# Nanobody substitutions against a rhodanese domain-containing protein

The target is a rhodanese domain-containing protein from the 50 kb inversion clade, possibly a single domain of it.

Target sequence: MEGTEFHQDVVTVDVRAAKDLLGSAGYRYLDVRSVEEFNKSHVENAHNVPYMFITEAGRVKNPDFVAQVLAICKSEDHLVVACNSGGRSFRASVDLIDSGFKHIVNMGGGYSAWVDAGFAGNKPAEDLKTSCKFRP

Starting nanobody (each chain is numbered sequentially): QVKLEESGGGLVQAGRSLRLSCAASEHTSSIFLMGWFRQAPGKERESVAVIHGRDDSTSYADSVKGRFTISRDNAKKTLYLQMNSLKPEDTAVYYCAALLRGRRGSFSWGQGTQVTVSS

Predicted structure:
């Protein structure tokens, strides 16, 4: 499957499954959106480590992403990884798994779907959407 | 999809023990994690304990740590929850759930088994 961004070890879950994992069984929410997106609205108790930056040269991957996650988590920790719509968080999940994290789930539909489900309050879904799409 | 059947629920006095079982159908090698969840009347469903298929690592809700133990027997395709020192607050419908590896987005759920703890 050349050119496919499928990764056998990435488990993507819907927002209801992510909510169930975050309840009381020790999963933590890792928000890989920009600081600006996070500061507008985010899941209660989420940690923020941006996966991408916008620079004068365009969008670039945060070269320190894994190191910054390891500064606040251990590789054995249980993480729900999320961005706004699922694309950045899928790629972030691949990088974390390749770096030795064992208990990663990607939240499909991202924070936008979380808000639409009524979990994060009353922010309109349009304000939270991004154009970053993950190819199948 | 994995078919899941819970058993072992019932009425029990506080301080006593119960062991829940969950028989999983046909899908032994593709499970990412399994877990026990519970829902008390008027409350949201909560995760109680999970076990990961890759390394058998476990995670527990704070309210059950030290009292409940999740385990599995891969040869029998069975997930267990040993519930010791039961409290009335543990009264709920308990659900077995499984999340498969791959691109699937939701848990497979059992039918649930009632646990009622009387004081």
């Amino acid at each position: 499957m050349e050119g496919t961004e499928f990764h056998q070890d990435v488990v993507t879950v819907d927002v209801r499954a992510a909510k169930d994992l975050l309840g009381s069984a020790g999963y933590r929410y890792l928000d890989v959106r920009s600081v600006e997106e996070f500061n507008k609205s985010h899941v209660e108790n989420a940690h923020n480590v941006p996966y991408m930056f916008i620079t004068e040269a365009g969008r670039v991957k945060n070269p320190d992403f894994v190191a910054q996650v390891l500064a606040i988590c251990k590789s054995e920790d249980h993480l729900v990884v999320a961005c706004n719509s699922g694309g950045r968080s899928f790629r972030a999940s691949v990088d974390l798994i390749d770096s030795g994290f064992k208990h990663i789930v990607n939240m499909g539909g991202g924070y936008s779907a979380w808000v639409d489900a009524g979990f994060a309050g009353n922010k309109p879904a349009e304000d939270l959407k991004t154009s970053c799409k993950f190819r199948p | 999809q994995v078919k899941l059947e819970e058993s072992g629920g019932g009425l029990v006095q506080a301080g006593r023990s119960l062991r829940l079982s969950c028989a999983a159908s046909e899908h032994t090698s593709s499970i990412f994690l399994m877990g026990w969840f519970r829902q008390a009347p008027g409350k949201e469903r909560e995760s109680v304990a999970v076990i990961h298929g890759r390394d058998d690592s476990t995670s527990y809700a704070d309210s059950v740590k030290g009292r409940f133990t999740i385990s599995r027997d891969n040869a029998k395709k069975t997930l267990y929850l040993q519930m010791n020192s039961l409290k009335p607050e543990d009264t709920a419908v308990y659900y077995c759930a499984a999340l498969l590896r791959g691109r699937r987005g939701s848990f497979s759920w059992g039918q649930g088994t009632q646990v009622t703890v009387s004081s």

All structures and effects on binding are computed estimates that have not been tested by experiment.

## 1. Gly102 to Leu

In the presence of Gly102 to Leu, predicted binding appears unaffected. This CDR3 position only grazes target Val10, Val11 and Thr12 with either residue, so the added hydrophobic bulk seems to go unused. Binder Arg103 and Ser106 gain hydrogen bonds to target Thr12 and Asp14, respectively, without evident benefit. The starting nanobody remains the reference.

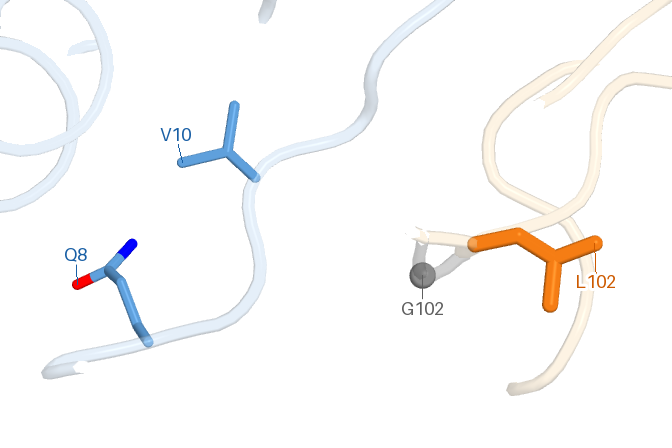
Gly102 to Leu near target Gln8 and Val10, with the old residue in gray, the new in orange and the target in blue. In every panel, a dashed line is a polar contact in that particular model; a bond that most other predictions lack is treated as absent in the text.

## 2. Gly105 to Tyr

With Gly105 to Tyr, the binder is predicted to grip the target better. The CDR3 glycine offers only a backbone hydrogen bond to target Asp14. Tyrosine keeps it, adds another to the Thr12 backbone and lies against Val11, Thr12 and Val13. Binder Arg104 gains packing on target Val13 and Asp14, while binder Leu99 leaves Val13. The ring probably covers nonpolar surface while the main chain pairs with the target strand. This design becomes the reference.

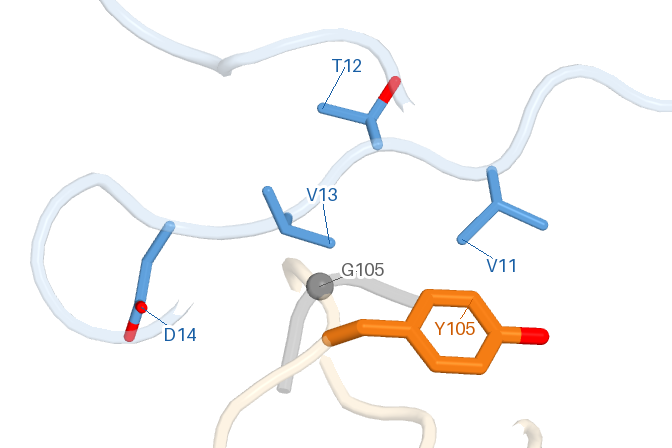
Gly105 to Tyr beside target Val11, Thr12, Val13 and Asp14.

## 3. Tyr105 to Pro

The predicted consequence of Tyr105 to Pro for complex formation is a large loss. Proline retains only the packing on target Val13, and the backbone hydrogen bonds to Thr12 and Asp14 disappear. Binder Arg104 also loses its packing on target Val13 and Asp14. Proline has no amide hydrogen and restricts the main chain, which likely prevents pairing with the strand.

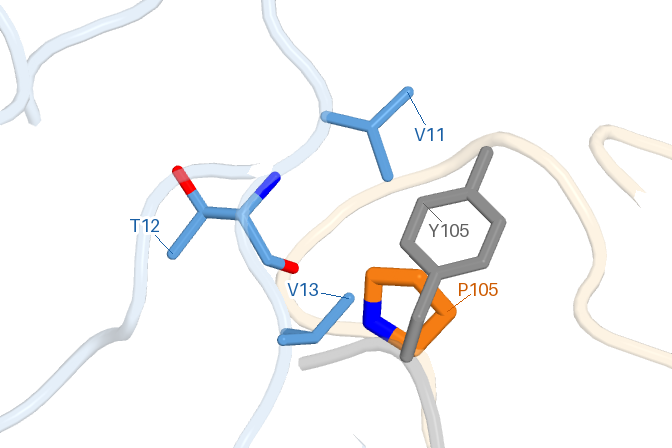
Tyr105 to Pro beside target Val11, Thr12 and Val13.

## 4. Phe32 to Trp, Leu33 to Gly and Arg54 to Lys

The variant combining Phe32 to Trp, Leu33 to Gly and Arg54 to Lys shows a large loss in predicted affinity, and no reliable binding arrangement emerges. In the reference, Phe32 and Leu33 of CDR1 rest on target Val11 and Val105 and on target Leu21, respectively. Arg54 of CDR2 only brushes target Lys102. Enlarging one hydrophobic side chain while removing its neighbor may spoil the fit, but the effects cannot be separated.

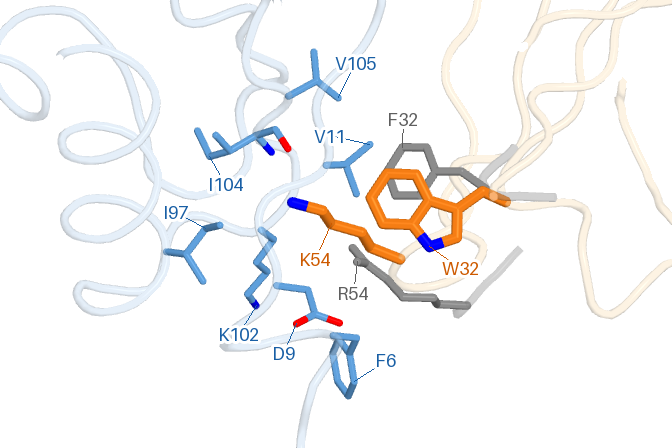
Phe32 to Trp and Arg54 to Lys, overlaid on the reference pose near target Asp9, Val11, Lys102 and Val105.

## 5. Ser59 to Tyr, Arg104 to Asn and Ser106 to Leu

If Ser59 to Tyr, Arg104 to Asn and Ser106 to Leu are introduced, the target is expected to find the binder a far looser partner. The complex cannot be modeled with confidence. In the reference, Ser59 of CDR2 hydrogen-bonds to the backbone of target Ala25, Arg104 lies along target Thr12 to Asp14 and Gly108, and Ser106 skims target Asp14 and Ala17. Bulky replacements for the serines could cause crowding, though no single cause is established.

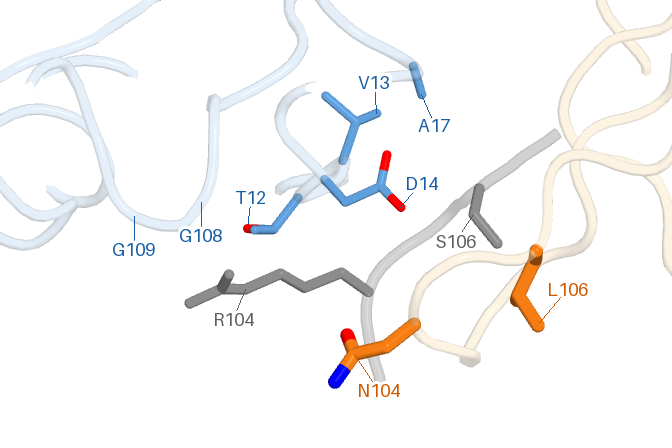
Arg104 to Asn and Ser106 to Leu, overlaid on the reference pose near target Thr12, Asp14, Ala17 and Gly108.

## 6. Phe32 to Leu, Tyr105 to Arg and Phe107 to Lys

In the presence of Phe32 to Leu, Tyr105 to Arg and Phe107 to Lys, predicted binding appears greatly diminished, with no dependable pose. Each substitution removes an aromatic contact, including that of CDR3 Phe107 with Ala17, Asp20 and Leu21 on a target helix. Charged side chains plausibly suit these largely nonpolar surfaces poorly, despite the nearby aspartates.

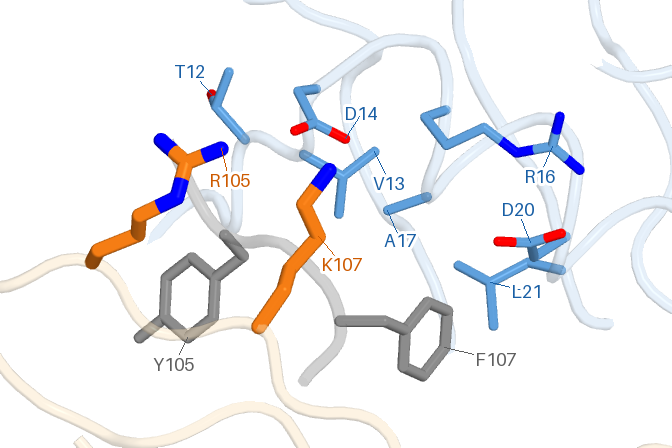
Tyr105 to Arg and Phe107 to Lys, overlaid on the reference pose near target Val13, Asp14, Ala17, Asp20 and Leu21.

## 7. Leu33 to Pro

With Leu33 to Pro, the modeled grip on the target is worse. Proline still contacts target Leu21, but neighboring Phe32 comes away from target Val11 and Val105, and binder Ser57 loses its hydrogen bond to target His103. Binder Leu99 regains packing on target Val13. The pattern suggests that proline reshapes CDR1 at the expense of other contacts.

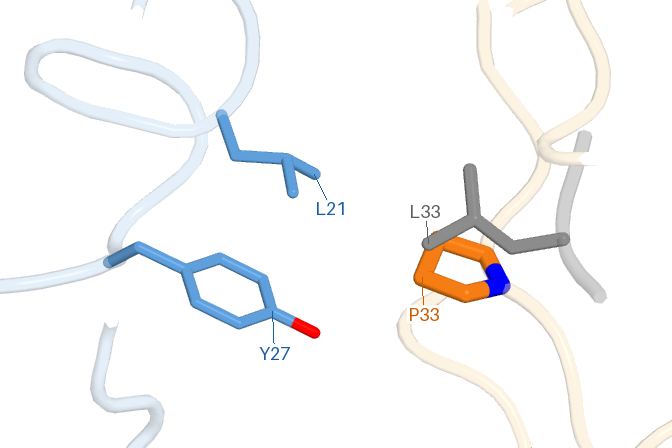
Leu33 to Pro beside target Leu21 and Tyr27.

## 8. Leu99 to Ile, Tyr105 to Ser and Ser106 to Gly

Together, Leu99 to Ile, Tyr105 to Ser and Ser106 to Gly produce a predicted loss in complex formation. CDR3 positions 99 and 106 make only marginal contact before and after. Ser105 merely grazes the target strand, lacking the packing and backbone hydrogen bonds of tyrosine, and binder Arg104 loses its packing on target Asp14. The contacts point toward position 105, although its effect is not isolated.

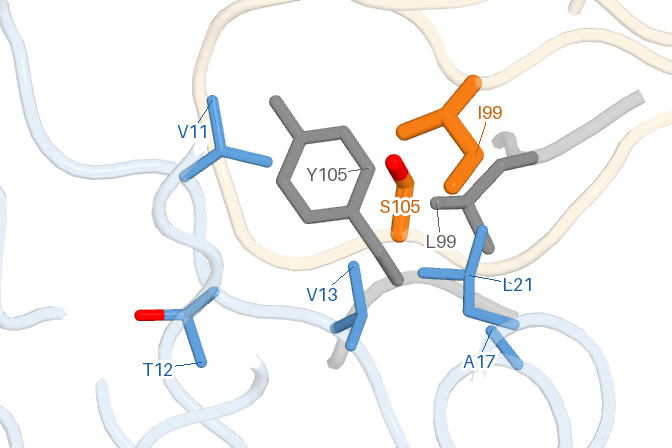
Tyr105 to Ser and Leu99 to Ile near target Val11, Thr12, Val13, Ala17 and Leu21.

## 9. Tyr105 to Leu

The Tyr105 to Leu variant has lower predicted affinity. Leucine preserves the backbone hydrogen bonds to target Thr12 and Asp14 and the packing on Val11 and Val13. It no longer packs against Thr12, and binder Arg104 slips off target Val13. Backbone pairing and hydrophobicity thus seem insufficient to match tyrosine, whose broad ring may cover the strand better.

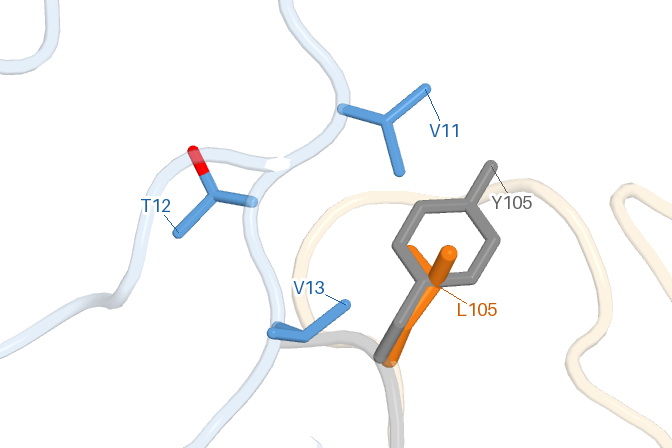
Tyr105 to Leu beside target Val11, Thr12 and Val13.

## 10. Arg104 to His

If Arg104 to His is engineered into the binder, the target is expected to find it an essentially unchanged partner. Histidine keeps none of arginine's packing on target Thr12, Val13, Asp14 and Gly108. Binder Tyr105 also loses its Val11 packing and Thr12 backbone bond. New packing of binder Ser57 on target His103 and binder Leu99 on target Val13 may compensate, but the contacts do not fully explain the result. The reference keeps Arg104.

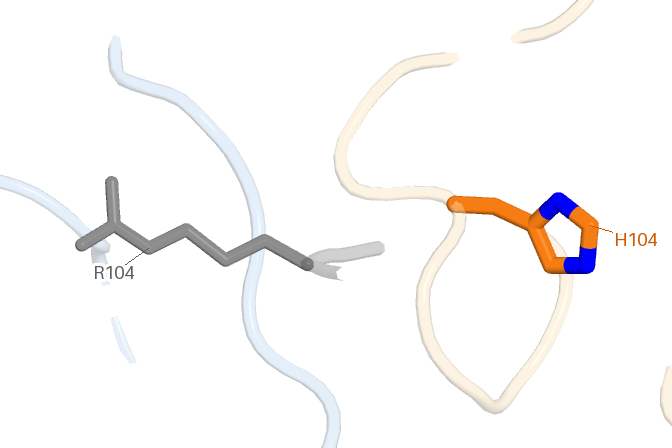
Arg104 to His, with the earlier binder overlaid on the new pose and no target residue close enough to draw.

## 11. Phe32 to Leu

In the presence of Phe32 to Leu alone, predicted binding appears diminished. Phenylalanine spans target Val11 and Val105, whereas leucine reaches only Val11. Renewed packing of binder Leu99 on target Val13 does not make up the difference. Bridging these valines probably requires the reach of a ring.

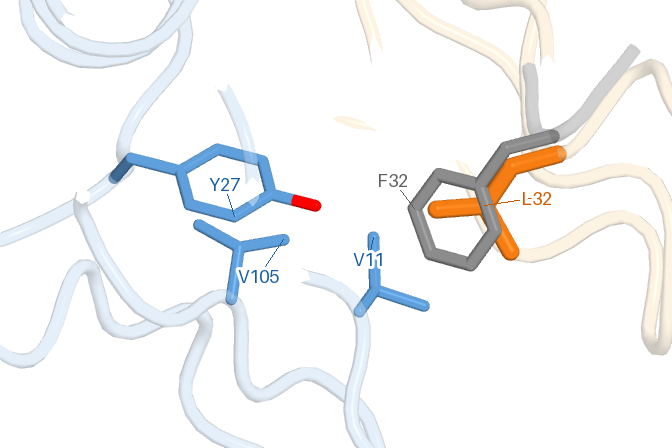
Phe32 to Leu near target Val11, Tyr27 and Val105.

## 12. Ser57 to Tyr

With Ser57 to Tyr, the binder is predicted to hold the target less well. This CDR2 position exchanges a hydrogen bond to target His103 for packing on His78 and His103, and binder His52 gains a hydrogen bond to target His78. Despite the added contact, a small, well-placed hydroxyl seems to suit this polar site better than a large ring.

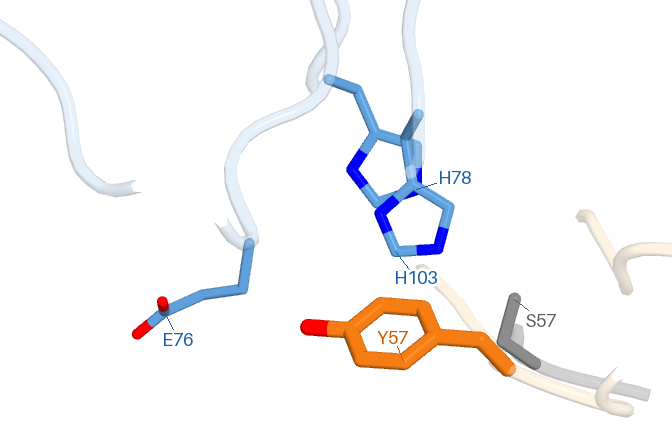
Ser57 to Tyr near target Glu76, His78 and His103.

## 13. Arg54 to Gln

Arg54 to Gln makes no appreciable difference to predicted complex formation. Arginine only brushes target Lys102, and glutamine has no persistent contact. The position appears peripheral, with little to gain from removing a positive charge near the lysine. The reference keeps Arg54.

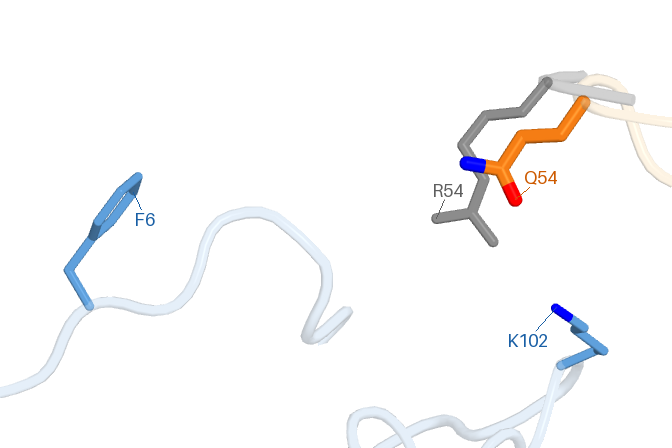
Arg54 to Gln near target Phe6 and Lys102.

## 14. Phe32 to Trp, Tyr105 to Phe and Phe107 to Ile

The variant with Phe32 to Trp, Tyr105 to Phe and Phe107 to Ile loses much of its predicted affinity and yields no trustworthy pose. All the new residues are hydrophobic, but they alter the shapes facing target Val11 and Val105, the Thr12 strand and the Leu21 helix. Trp32 also occurs in design 4, which makes it suspect, but it is never tested alone.

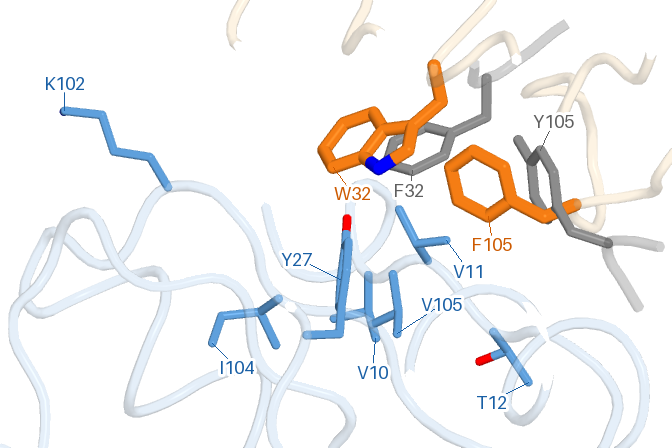
Tyr105 to Phe and Phe32 to Trp near target Val11, Thr12, Tyr27 and Val105.

## 15. Val50 to Phe

If Val50 to Phe is introduced, the target is expected to find the binder a tighter partner. The CDR2 valine makes no lasting contact, whereas phenylalanine reaches target Leu21, Ala25 and Tyr27. The ring likely fills unused hydrophobic space, outweighing the loss of a salt bridge between binder framework Glu44 and target Lys19. This design, carrying Phe50 and Tyr105, becomes the reference.

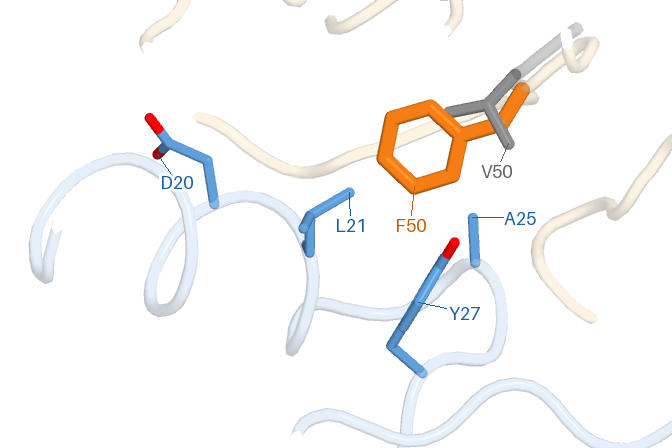
Val50 to Phe beside target Asp20, Leu21, Ala25 and Tyr27.

## 16. Phe32 to Tyr, Ser59 to Thr and Gly102 to His

In the presence of Phe32 to Tyr, Ser59 to Thr and Gly102 to His, predicted binding appears enhanced. Tyr32 preserves the bridge across target Val11 and Val105. Thr59 keeps the hydrogen bond to the target Ala25 backbone and adds packing on His78, plausibly through its extra methyl group. Position 102 has no sustained contact before or after. No substitution can be credited individually, and all three enter the reference.

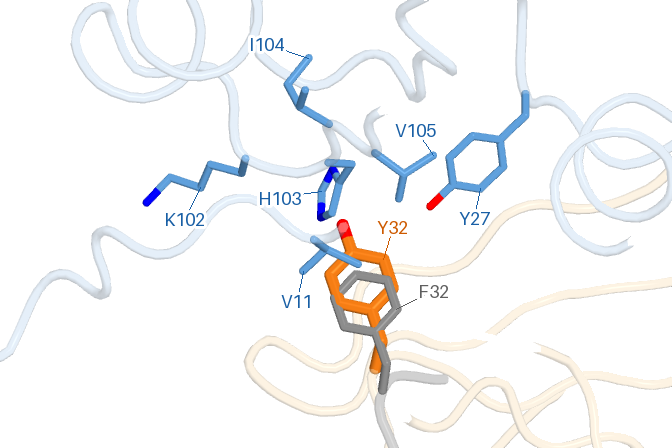
Phe32 to Tyr near target Val11, Tyr27, Ile104 and Val105.

## 17. Tyr32 to Arg, Phe50 to Val and Arg104 to Lys

With Tyr32 to Arg, Phe50 to Val and Arg104 to Lys, the modeled grip is far worse, and the binder shifts on the target. Arg32 hydrogen-bonds to the backbone of target Gln8 and Val10 and keeps Val11, but leaves Val105. Val50 retains only target Leu21, and Lys104 has no stable contact. Despite some new packing elsewhere, binder Leu33 and His52 no longer pack on target Tyr27, and binder Ser47 loses a hydrogen bond to target Ser24. Reversing the gain of design 15 probably contributes, but the other shares are unknown.

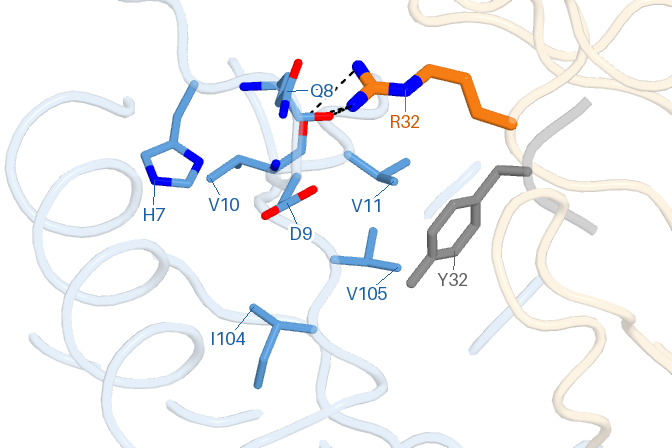
Tyr32 to Arg near target Gln8, Val10, Val11 and Val105.

The best design overall is design 16, which carries Phe32 to Tyr, Val50 to Phe, Ser59 to Thr, Gly102 to His and Gly105 to Tyr. Its interface is modeled with confidence, and it is predicted to bind far better than the starting nanobody.

Final sequence: QVKLEESGGGLVQAGRSLRLSCAASEHTSSIYLMGWFRQAPGKERESVAFIHGRDDSTTYADSVKGRFTISRDNAKKTLYLQMNSLKPEDTAVYYCAALLRHRRYSFSWGQGTQVTVSS

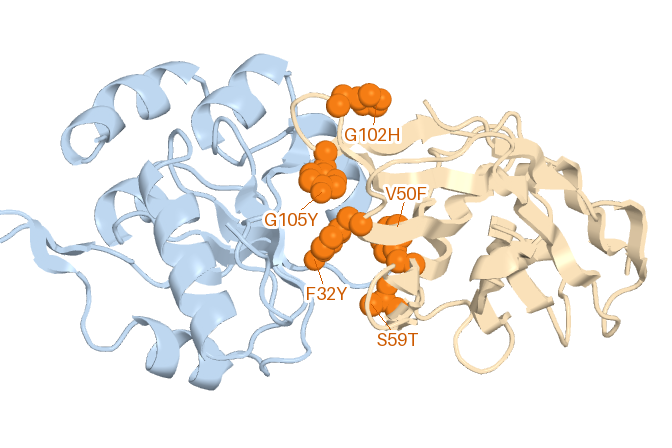
The final complex, with the target in pale blue, the binder in pale orange and the substituted side chains as orange spheres.

## What the predictions favor against this target

The predictions favor aromatic side chains on the target's nonpolar patches. Binder position 105 does best as tyrosine, covering target Val11 to Val13 while its backbone pairs with Thr12 and Asp14. Position 50 favors phenylalanine against target Leu21, Ala25 and Tyr27, and position 32 suits phenylalanine or tyrosine across target Val11 and Val105. Binder Leu33 and Phe107 complete the packing around target Leu21, although Phe107 is never varied alone.

Small hydroxyl side chains suit the polar edge, with binder Ser57 bonding to target His103 and serine or threonine at position 59 to the target Ala25 backbone. Binder Ser47, His52 and Asp55 add hydrogen bonds that no substitution tests. Positions 54, 102 and 104 each tolerate the single replacement tried.

The predictions argue against proline at binder positions 33 and 105, leucine at 32 and 105, and tyrosine at 57. Positive charges in place of the aromatic residues, and tryptophan at 32, also appear unfavorable, though that evidence comes only from combined substitutions.